Edits to a minibinder against a GIY-YIG domain-containing protein

Target, a GIY-YIG domain-containing protein: MAKTQYHIYVIELRKKVFTENAKFRAANPQFNGVLECLYVGMTSKTPKERFLQHKTGYRNAKGYKLSSNIVEKYGSYLRPSLYNHIKPLATRAEALKMEKALALQLRKKRYAVWFN

Starting binder: GDEEEDADEEEFDAKLEAMAAKEEVTPEQKREILRIHLAYLRRMERRLKRKLRRARRRHRRNPSEETAQAVEAARLNLIHQREAIEDVEEELAQ

The two are predicted to dock like this:
């Protein structure tokens, strides 16, 4: 039986997201403008495939958007050094917990971070 | 290759995080951070140019939906890299 694996990943966002998106800014009061703006996510695909989905505004066959508007508009490139130490996770629940944990850890370093 | 890419990113991360950990960052230090960021982005742009050329060559040799998608992905990556470079250049010009 094949098991789905979940990958955590980090995408750099254009820094103008902080100026232009009030919710992003409100979520990141620790940001001082020095480090980068980031998106943290999880996926059952590869991070490269998932990033492409975001940038192209991917919709499934039923027309539902399964991509992030923030990443579509502001996403620049993956930051593997910020996530390549995290091994794939076995369950979606574990991946959601790790996604949040990584996002909060990066905020503590004074990155500005978005996650869902 | 990929090891060189990872090493460049790790060096970039370490330099920036060490500087950002300081309680104060002067305008001069911020400009130095931006120069480090720009140098990293330009190195990655050169690598992305090579990756696009390779993807185009593979597609010419083996036209398929898979190789066409690889070309498109490489093209988008390069466009996004150049946008990131322009953003940093604009910030440095201020």
């Amino acid at each position: 039986m094949a098991k789905t694996q979940y990958h955590i990943y980090v995408i750099e966002l254009r820094k103008k997201v902080f100026t232009e998106n009030a919710k992003f800014r409100a979520a990141n009061p620790q940001f001082n403008g020095v480090l980068e703006c980031l998106y943290v996510g999880m996926t059952s695909k590869t991070p490269k495939e998932r990033f492409l989905q975001h940038k192209t505004g991917y919709r499934n066959a039923k027309g539902y958007k399964l991509s992030s508007n923030i990443v579509e508009k502001y996403g620049s490139y993956l930051r593997p050094s910020l996530y390549n130490h995290i091994k794939p996770l076995a369950t979606r629940a574990e991946a959601l917990k790790m996604e949040k944990a990584l996002a909060l850890q990066l905020r503590k370093k004074r990155y500005a971070v978005w996650f869902n | 290759g990929d090891e060189e890419e990872d090493a460049d990113e790790e060096e970039f991360d370490a330099k920036l995080e060490a500087m950002a950990a300081k309680e104060e960052v002067t305008p001069e230090q911020k400009r130095e951070i931006l120069r480090i960021h720009l140098a990293y982005l330009r190195r990655m742009e050169r690598r992305l140019k090579r990756k696009l050329r390779r993807a185009r060559r593979r597609h010419r040799r083996n036209p398929s939906e898979e190789t066409a998608q690889a070309v498109e992905a490489a093209r988008l990556n390069l466009i996004h890299q150049r946008e990131a470079i322009e953003d940093v250049e604009e910030e440095l010009a201020q």

All structures and binding effects described here were computed, not measured.

1. The first candidate made the edit D87->P in the starting binder, which served as the parent sequence until a candidate outranked it. In helix 3, D87 had formed a salt bridge with target R14. Put simply, the edit was predicted to make the binder stick far less tightly, and it was dropped. No reliable bound arrangement emerged. Proline removed the charge and probably also disrupted the helix, since it lacks a backbone amide hydrogen.

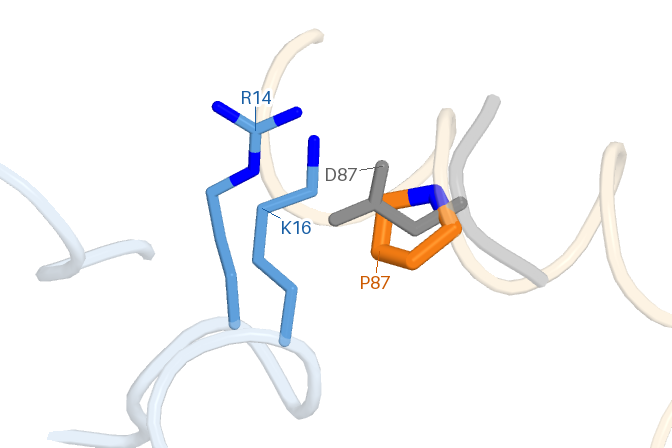
D87->P overlaid on the parent's pose, with the old side chain gray, the new one orange, and target R14 and K16 blue. The close-ups each come from a single predicted structure, whose polar contacts are dashed; the description keeps to bonds found in a majority of the models.

2. Y40->E replaced a helix 2 tyrosine that had no consistent contact with the target. The prediction placed this candidate below the parent sequence, and its position on the target was uncertain. The contacts did not explain the loss, though the ring may have supported the binder's own fold.

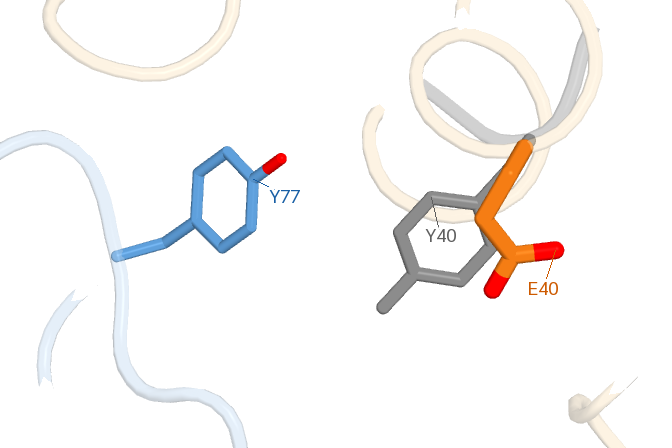
Y40->E overlaid on the parent's pose, with target Y77.

3. D6->L changed a helix 1 aspartate that had no lasting partner on the target. The edit appeared to leave predicted affinity much higher, and this candidate became the parent sequence. L6 packed against target P80, S81 and N84, probably covering a surface better suited to a nonpolar side chain than to a short, charged one. Among other shifts, binder F12 met target E36 and binder E83 paired with target R14, while binder H37 lost its hydrogen bonds to target E12 and Y77.

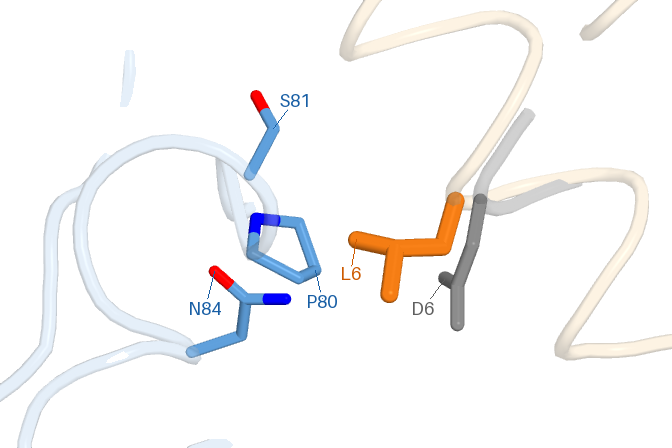
D6->L with target P80, S81 and N84.

4. M44->R altered a helix 2 methionine that had not steadily engaged the target. In the computational screen, the edit was predicted to strengthen binding, and it was carried forward. R44 lay against target Y77, plausibly because arginine's long side chain and flat tip pack well on aromatic rings. Binder A20 and K22 also gained backbone hydrogen bonds to target R110.

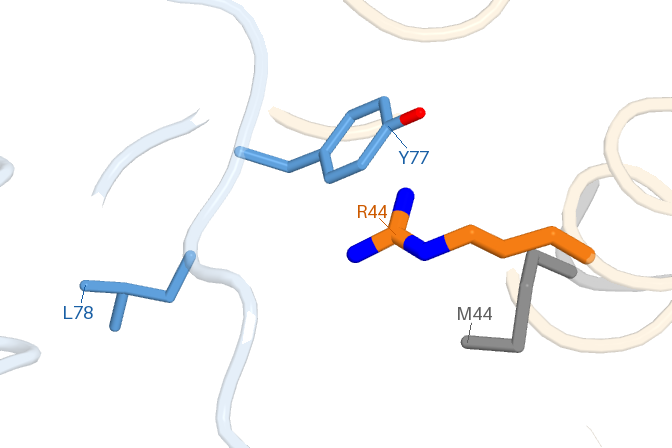
M44->R with target Y77 and L78.

5. L6->G removed the helix 1 side chain that rested on target P80, S81 and N84. In short, the modelled binder held the target less tightly, so L6 stayed. Glycine made no stable contact, which supported the idea that leucine had contributed packing beyond merely removing aspartate's charge. Glycine's flexibility may also have loosened the helix.

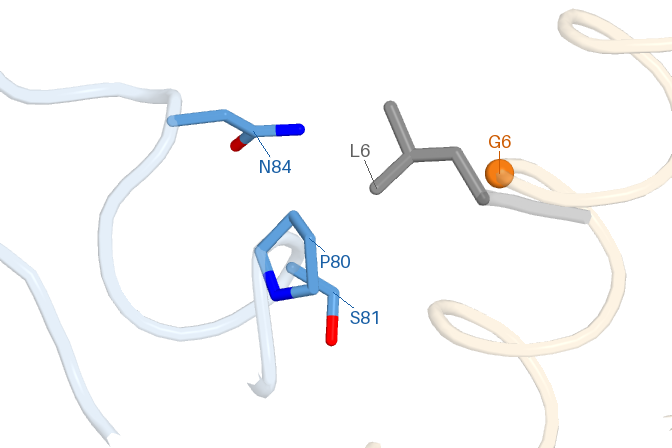
L6->G with target P80, S81 and N84.

6. E83->Q neutralized a helix 3 glutamate that had both packed and formed a salt bridge with target R14. The calculation put it level with the parent sequence, which was retained. Q83 kept the packing without the bridge. That charge pair seemed dispensable, perhaps because binder D87 paired with the same arginine.

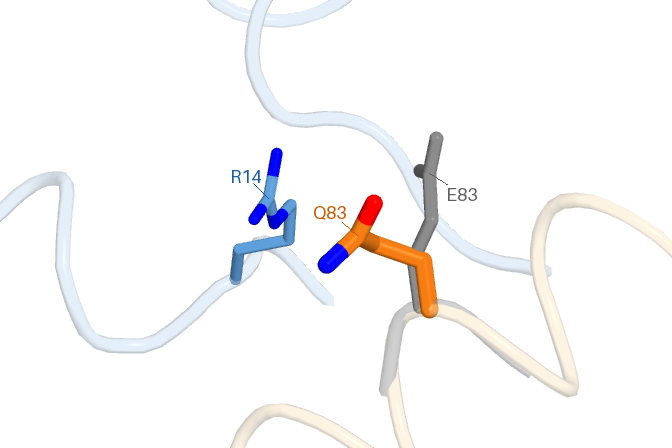
E83->Q beside target R14.

7. F12->I + K22->S changed two binder sites. F12 in helix 1 had leaned on target E36 and R79, and K22 in a loop had made a backbone hydrogen bond to target R110. Computed affinity came out lower, and neither edit was kept. I12 had no steady partner, S22 only grazed target R110, and binder L16 and A20 lost their packing on target L35 and V34, respectively. Either edit could have been responsible on this evidence.

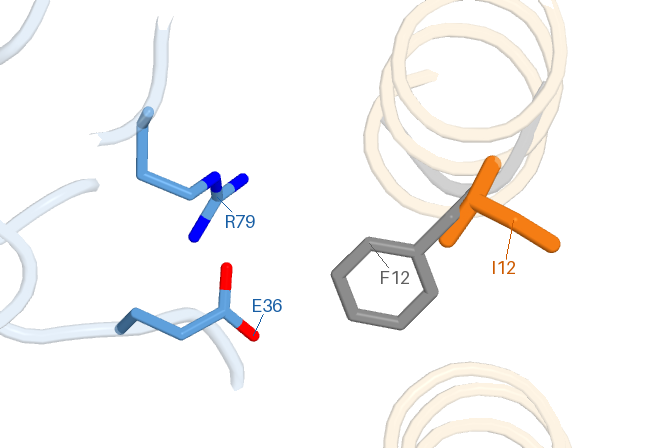
F12->I with target E36 and R79.

8. K30->Q + H80->L replaced a helix 2 lysine that brushed target G33 and a helix 3 histidine that sat against target K55 and S76. The pair was predicted to strengthen binding, and both entered the parent sequence. Q30 only skimmed target G33 and V34, whereas L80 kept histidine's partners and added target F51. Nonpolar packing on that ring was a plausible cause, but neither edit was tested alone.

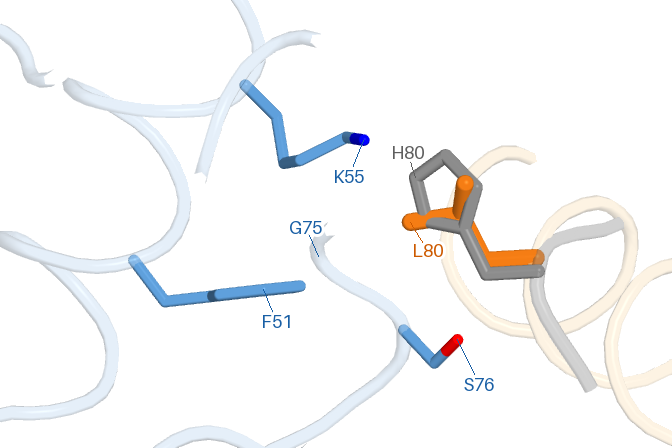
H80->L with target F51, K55, G75 and S76.

9. E17->L replaced a helix 1 glutamate that touched target L35 and Y111, hydrogen-bonded to that tyrosine and formed a salt bridge with target K109. Put simply, the binder was expected to stick about as before, and the edit was not adopted. L17 retained only the packing on target Y111. The contacts did not explain why the losses cost so little.

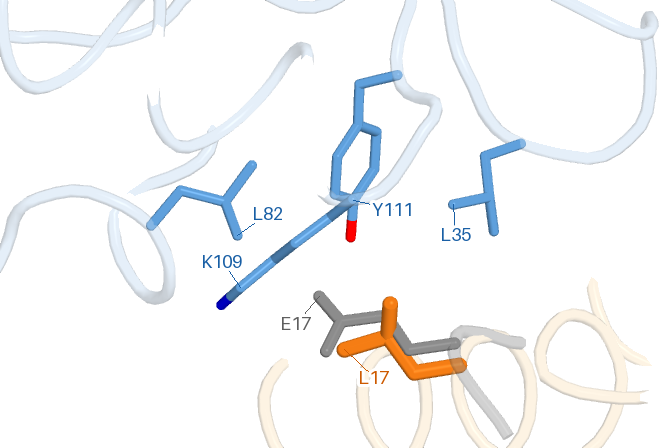
E17->L with target L35, L82, K109 and Y111.

10. L80->E put a charge in helix 3 where leucine had contacted target F51, K55 and S76. Predicted binding fell below that of the parent sequence, which kept its leucine. E80 formed a salt bridge with target K55 and still met target S76, but no longer engaged target F51. An ion pair apparently could not replace the nonpolar packing.

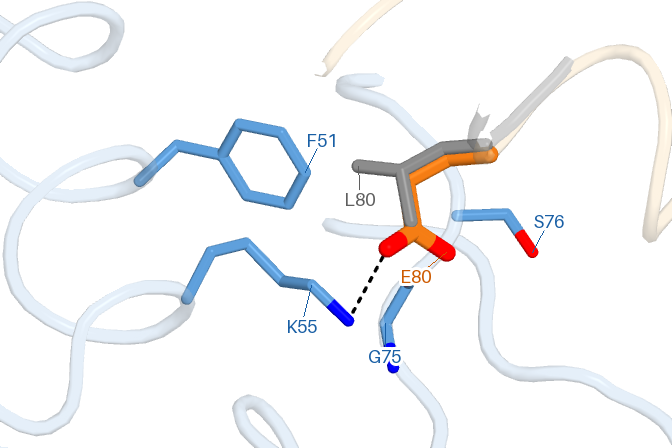
L80->E with target F51, K55, G75 and S76.

11. E10->S shortened a helix 1 residue that scarcely reached target S81. Modelled affinity seemed to stay where it was, and the parent sequence stood. S10 made the same glancing contact, suggesting that neither length nor charge mattered much at this edge of the interface.

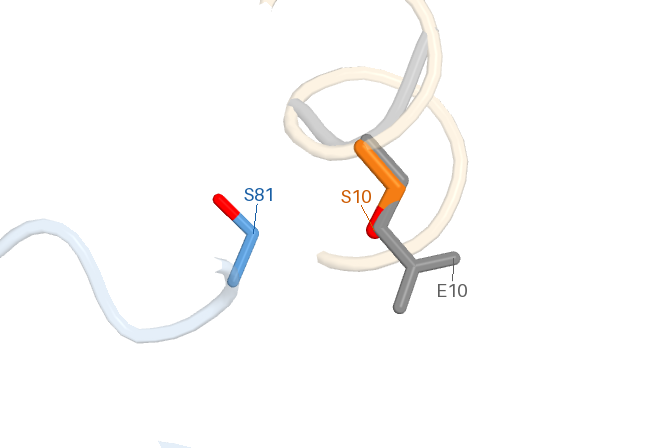
E10->S beside target S81.

12. E9->D trimmed a helix 1 side chain by one carbon. E9 had packed against target R79 and S81, forming a salt bridge with the arginine and hydrogen bonds to the serine's side chain and backbone. The screen predicted weaker binding, and the edit was discarded. D9 only brushed target P80 and S81. With the charge unchanged, the likely problem was insufficient reach.

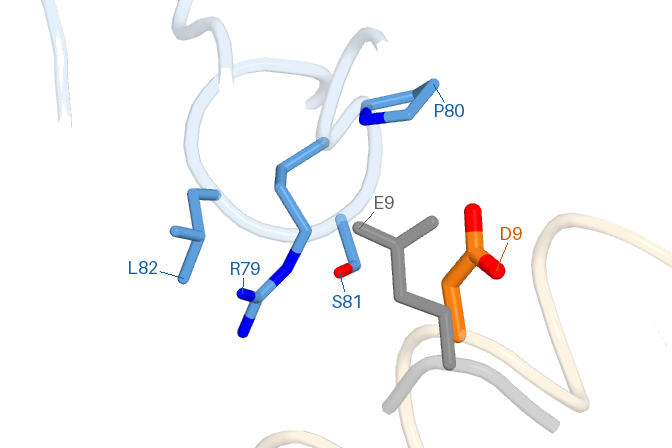
E9->D with target R79, P80, S81 and L82.

13. E91->M replaced a glutamate near the end of helix 3 that formed a salt bridge with target K15. In plain terms, the modelled binder stuck about as tightly as before, and E91 remained. M91 found no regular partner. The bridge may have been worth little because water competes well for exposed charges.

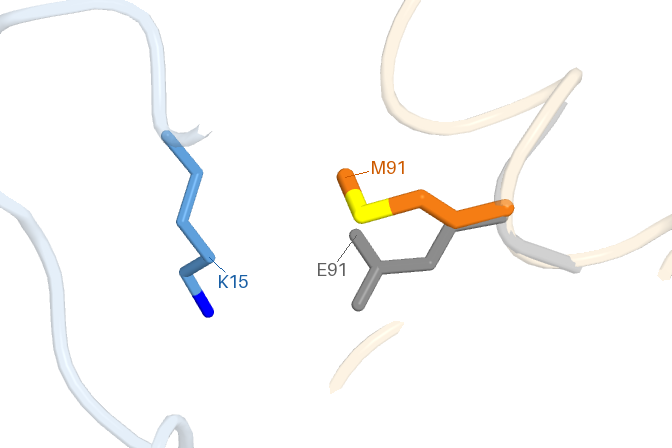
E91->M beside target K15.

14. A20->N enlarged a helix 1 residue nestled against target V34 and L35. The prediction ranked it alongside the parent sequence, so it was not carried forward. N20 preserved both contacts and added a hydrogen bond to target N32. That bond perhaps only repaid the cost of stripping water from the amide.

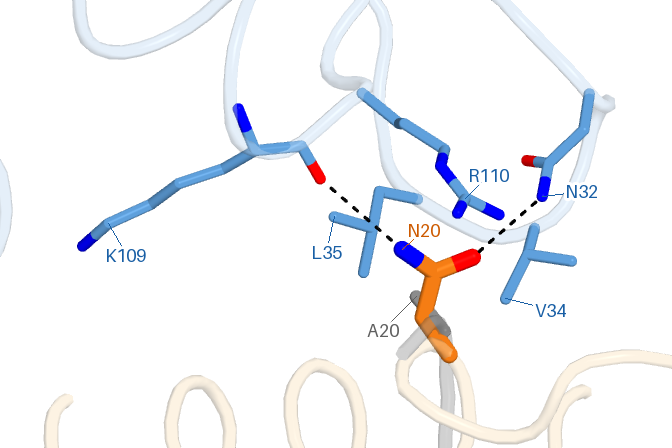
A20->N with target N32, V34, L35, K109 and R110.

15. E9->L put a nonpolar side chain in place of the helix 1 glutamate bonded to target R79 and S81. The edit appeared to leave computed affinity lower, and it was set aside. L9 packed against target R79 and P80 but made neither the salt bridge nor the hydrogen bonds. Gains elsewhere, including a bridge from binder D2 to target K48, did not compensate. Together with E9->D, this suggested that the site needed both glutamate's carboxylate and its length.

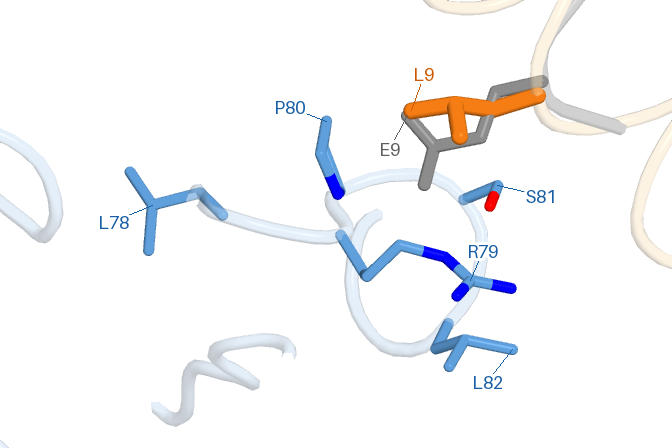
E9->L with target L78, R79, P80, S81 and L82.

16. E10->Y introduced an aromatic ring in helix 1, where glutamate had lightly touched target S81. Binding was predicted to be essentially unchanged, and the parent sequence was kept. Y10 settled against target S81, while binder L6 lost contact with target N84. The gain and loss may have cancelled, or the position may simply have mattered little, as serine had suggested.

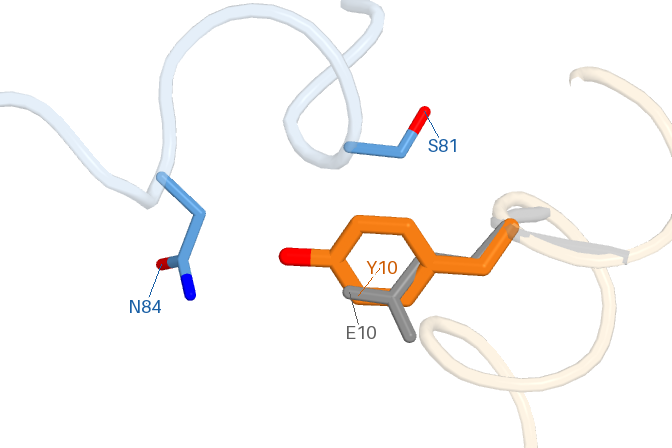
E10->Y with target S81 and N84.

17. E17->Q removed the charge from the helix 1 residue that paired with target K109 and contacted target L35 and Y111. Simply stated, the predicted grip on the target was much the same, and E17 stayed. Q17 kept the packing on target L35 and the hydrogen bond to target Y111. As with leucine, the salt bridge seemed unnecessary.

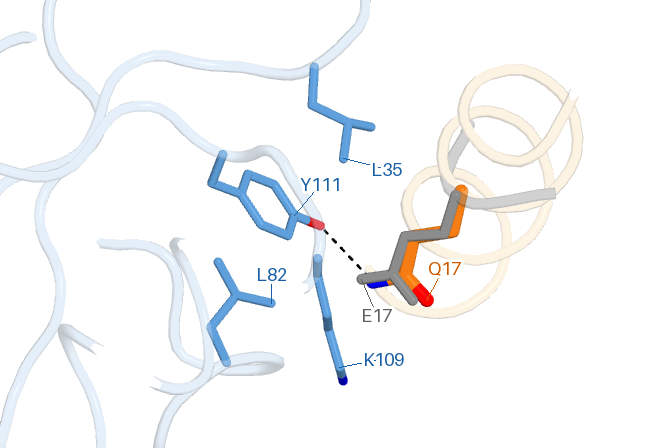
E17->Q with target L35, L82, K109 and Y111.

18. L80->S placed a small polar residue in helix 3, where leucine had spanned target F51, K55 and S76. The calculation ranked it beneath the parent sequence, and it was not retained. S80 reached only target S76. Serine and glutamate had both lost target F51, pointing to a preference for nonpolar bulk here.

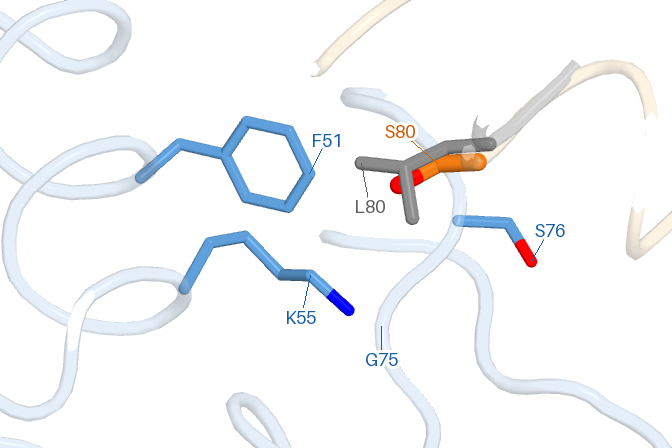
L80->S with target F51, K55, G75 and S76.

19. F12->I, this time alone, replaced the helix 1 ring that lay against target E36 and R79. Expected affinity came out lower, and F12 was kept. I12 made no persistent contact, and binder L16 and E17 both came away from target L35. The ring probably helped seat this stretch of helix in a way that the shorter, branched isoleucine could not. This edit could therefore have accounted for the loss in candidate 7.

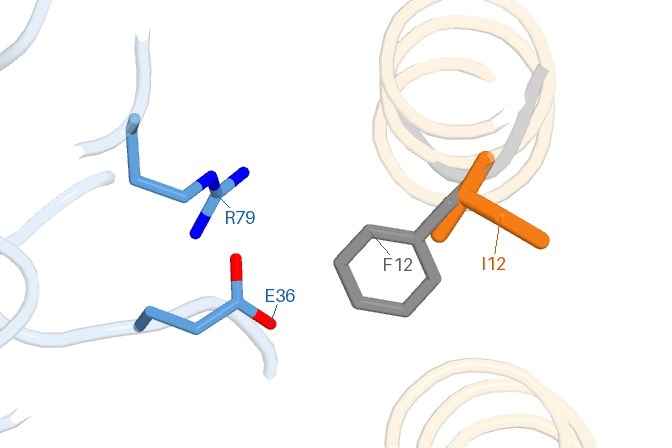
F12->I as a single edit, with target E36 and R79.

The best design overall was candidate 8, carrying D6->L + K30->Q + M44->R + H80->L. It was predicted to bind far better than the starting binder, and its interface was modelled with confidence.

Final binder: GDEEELADEEEFDAKLEAMAAKEEVTPEQQREILRIHLAYLRRRERRLKRKLRRARRRHRRNPSEETAQAVEAARLNLILQREAIEDVEEELAQ

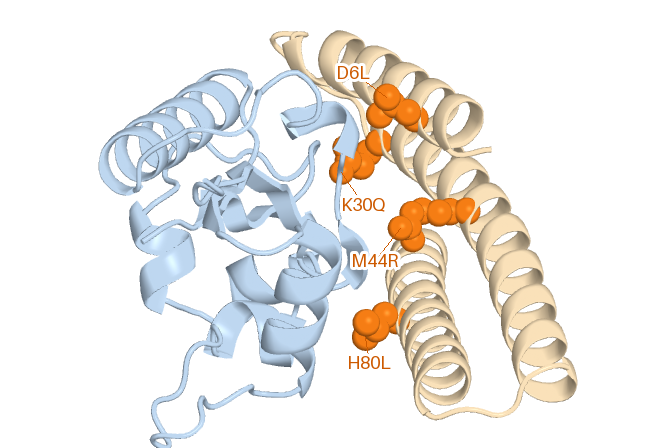
The final complex, with the target pale blue, the binder pale orange and the side chains that differ from the start as orange spheres.

In binder helix 1, the predictions favored leucine at position 6 against target P80, S81 and N84, glutamate at 9 reaching target R79 and S81, and phenylalanine at 12 against target E36 and R79. In the other helices, they favored arginine at 44 on target Y77 and a nonpolar side chain such as leucine at 80 beside target F51 and K55. They also favored keeping binder Y40, and binder D87 opposite target R14, although each was compared with only one drastic replacement. Binder D13, L16 and L41 contacted the target at both the start and the end but were never varied.

Binder positions 10, 17, 20, 83 and 91 tolerated the substitutions tried, so a salt bridge or hydrogen bond was not in itself a sign of importance. The predictions argued against shortening the glutamate at binder position 9 or making it nonpolar, and against aspartate or glycine at 6, isoleucine at 12, glutamate at 40, a small polar or acidic residue at 80, and proline within the helix at 87.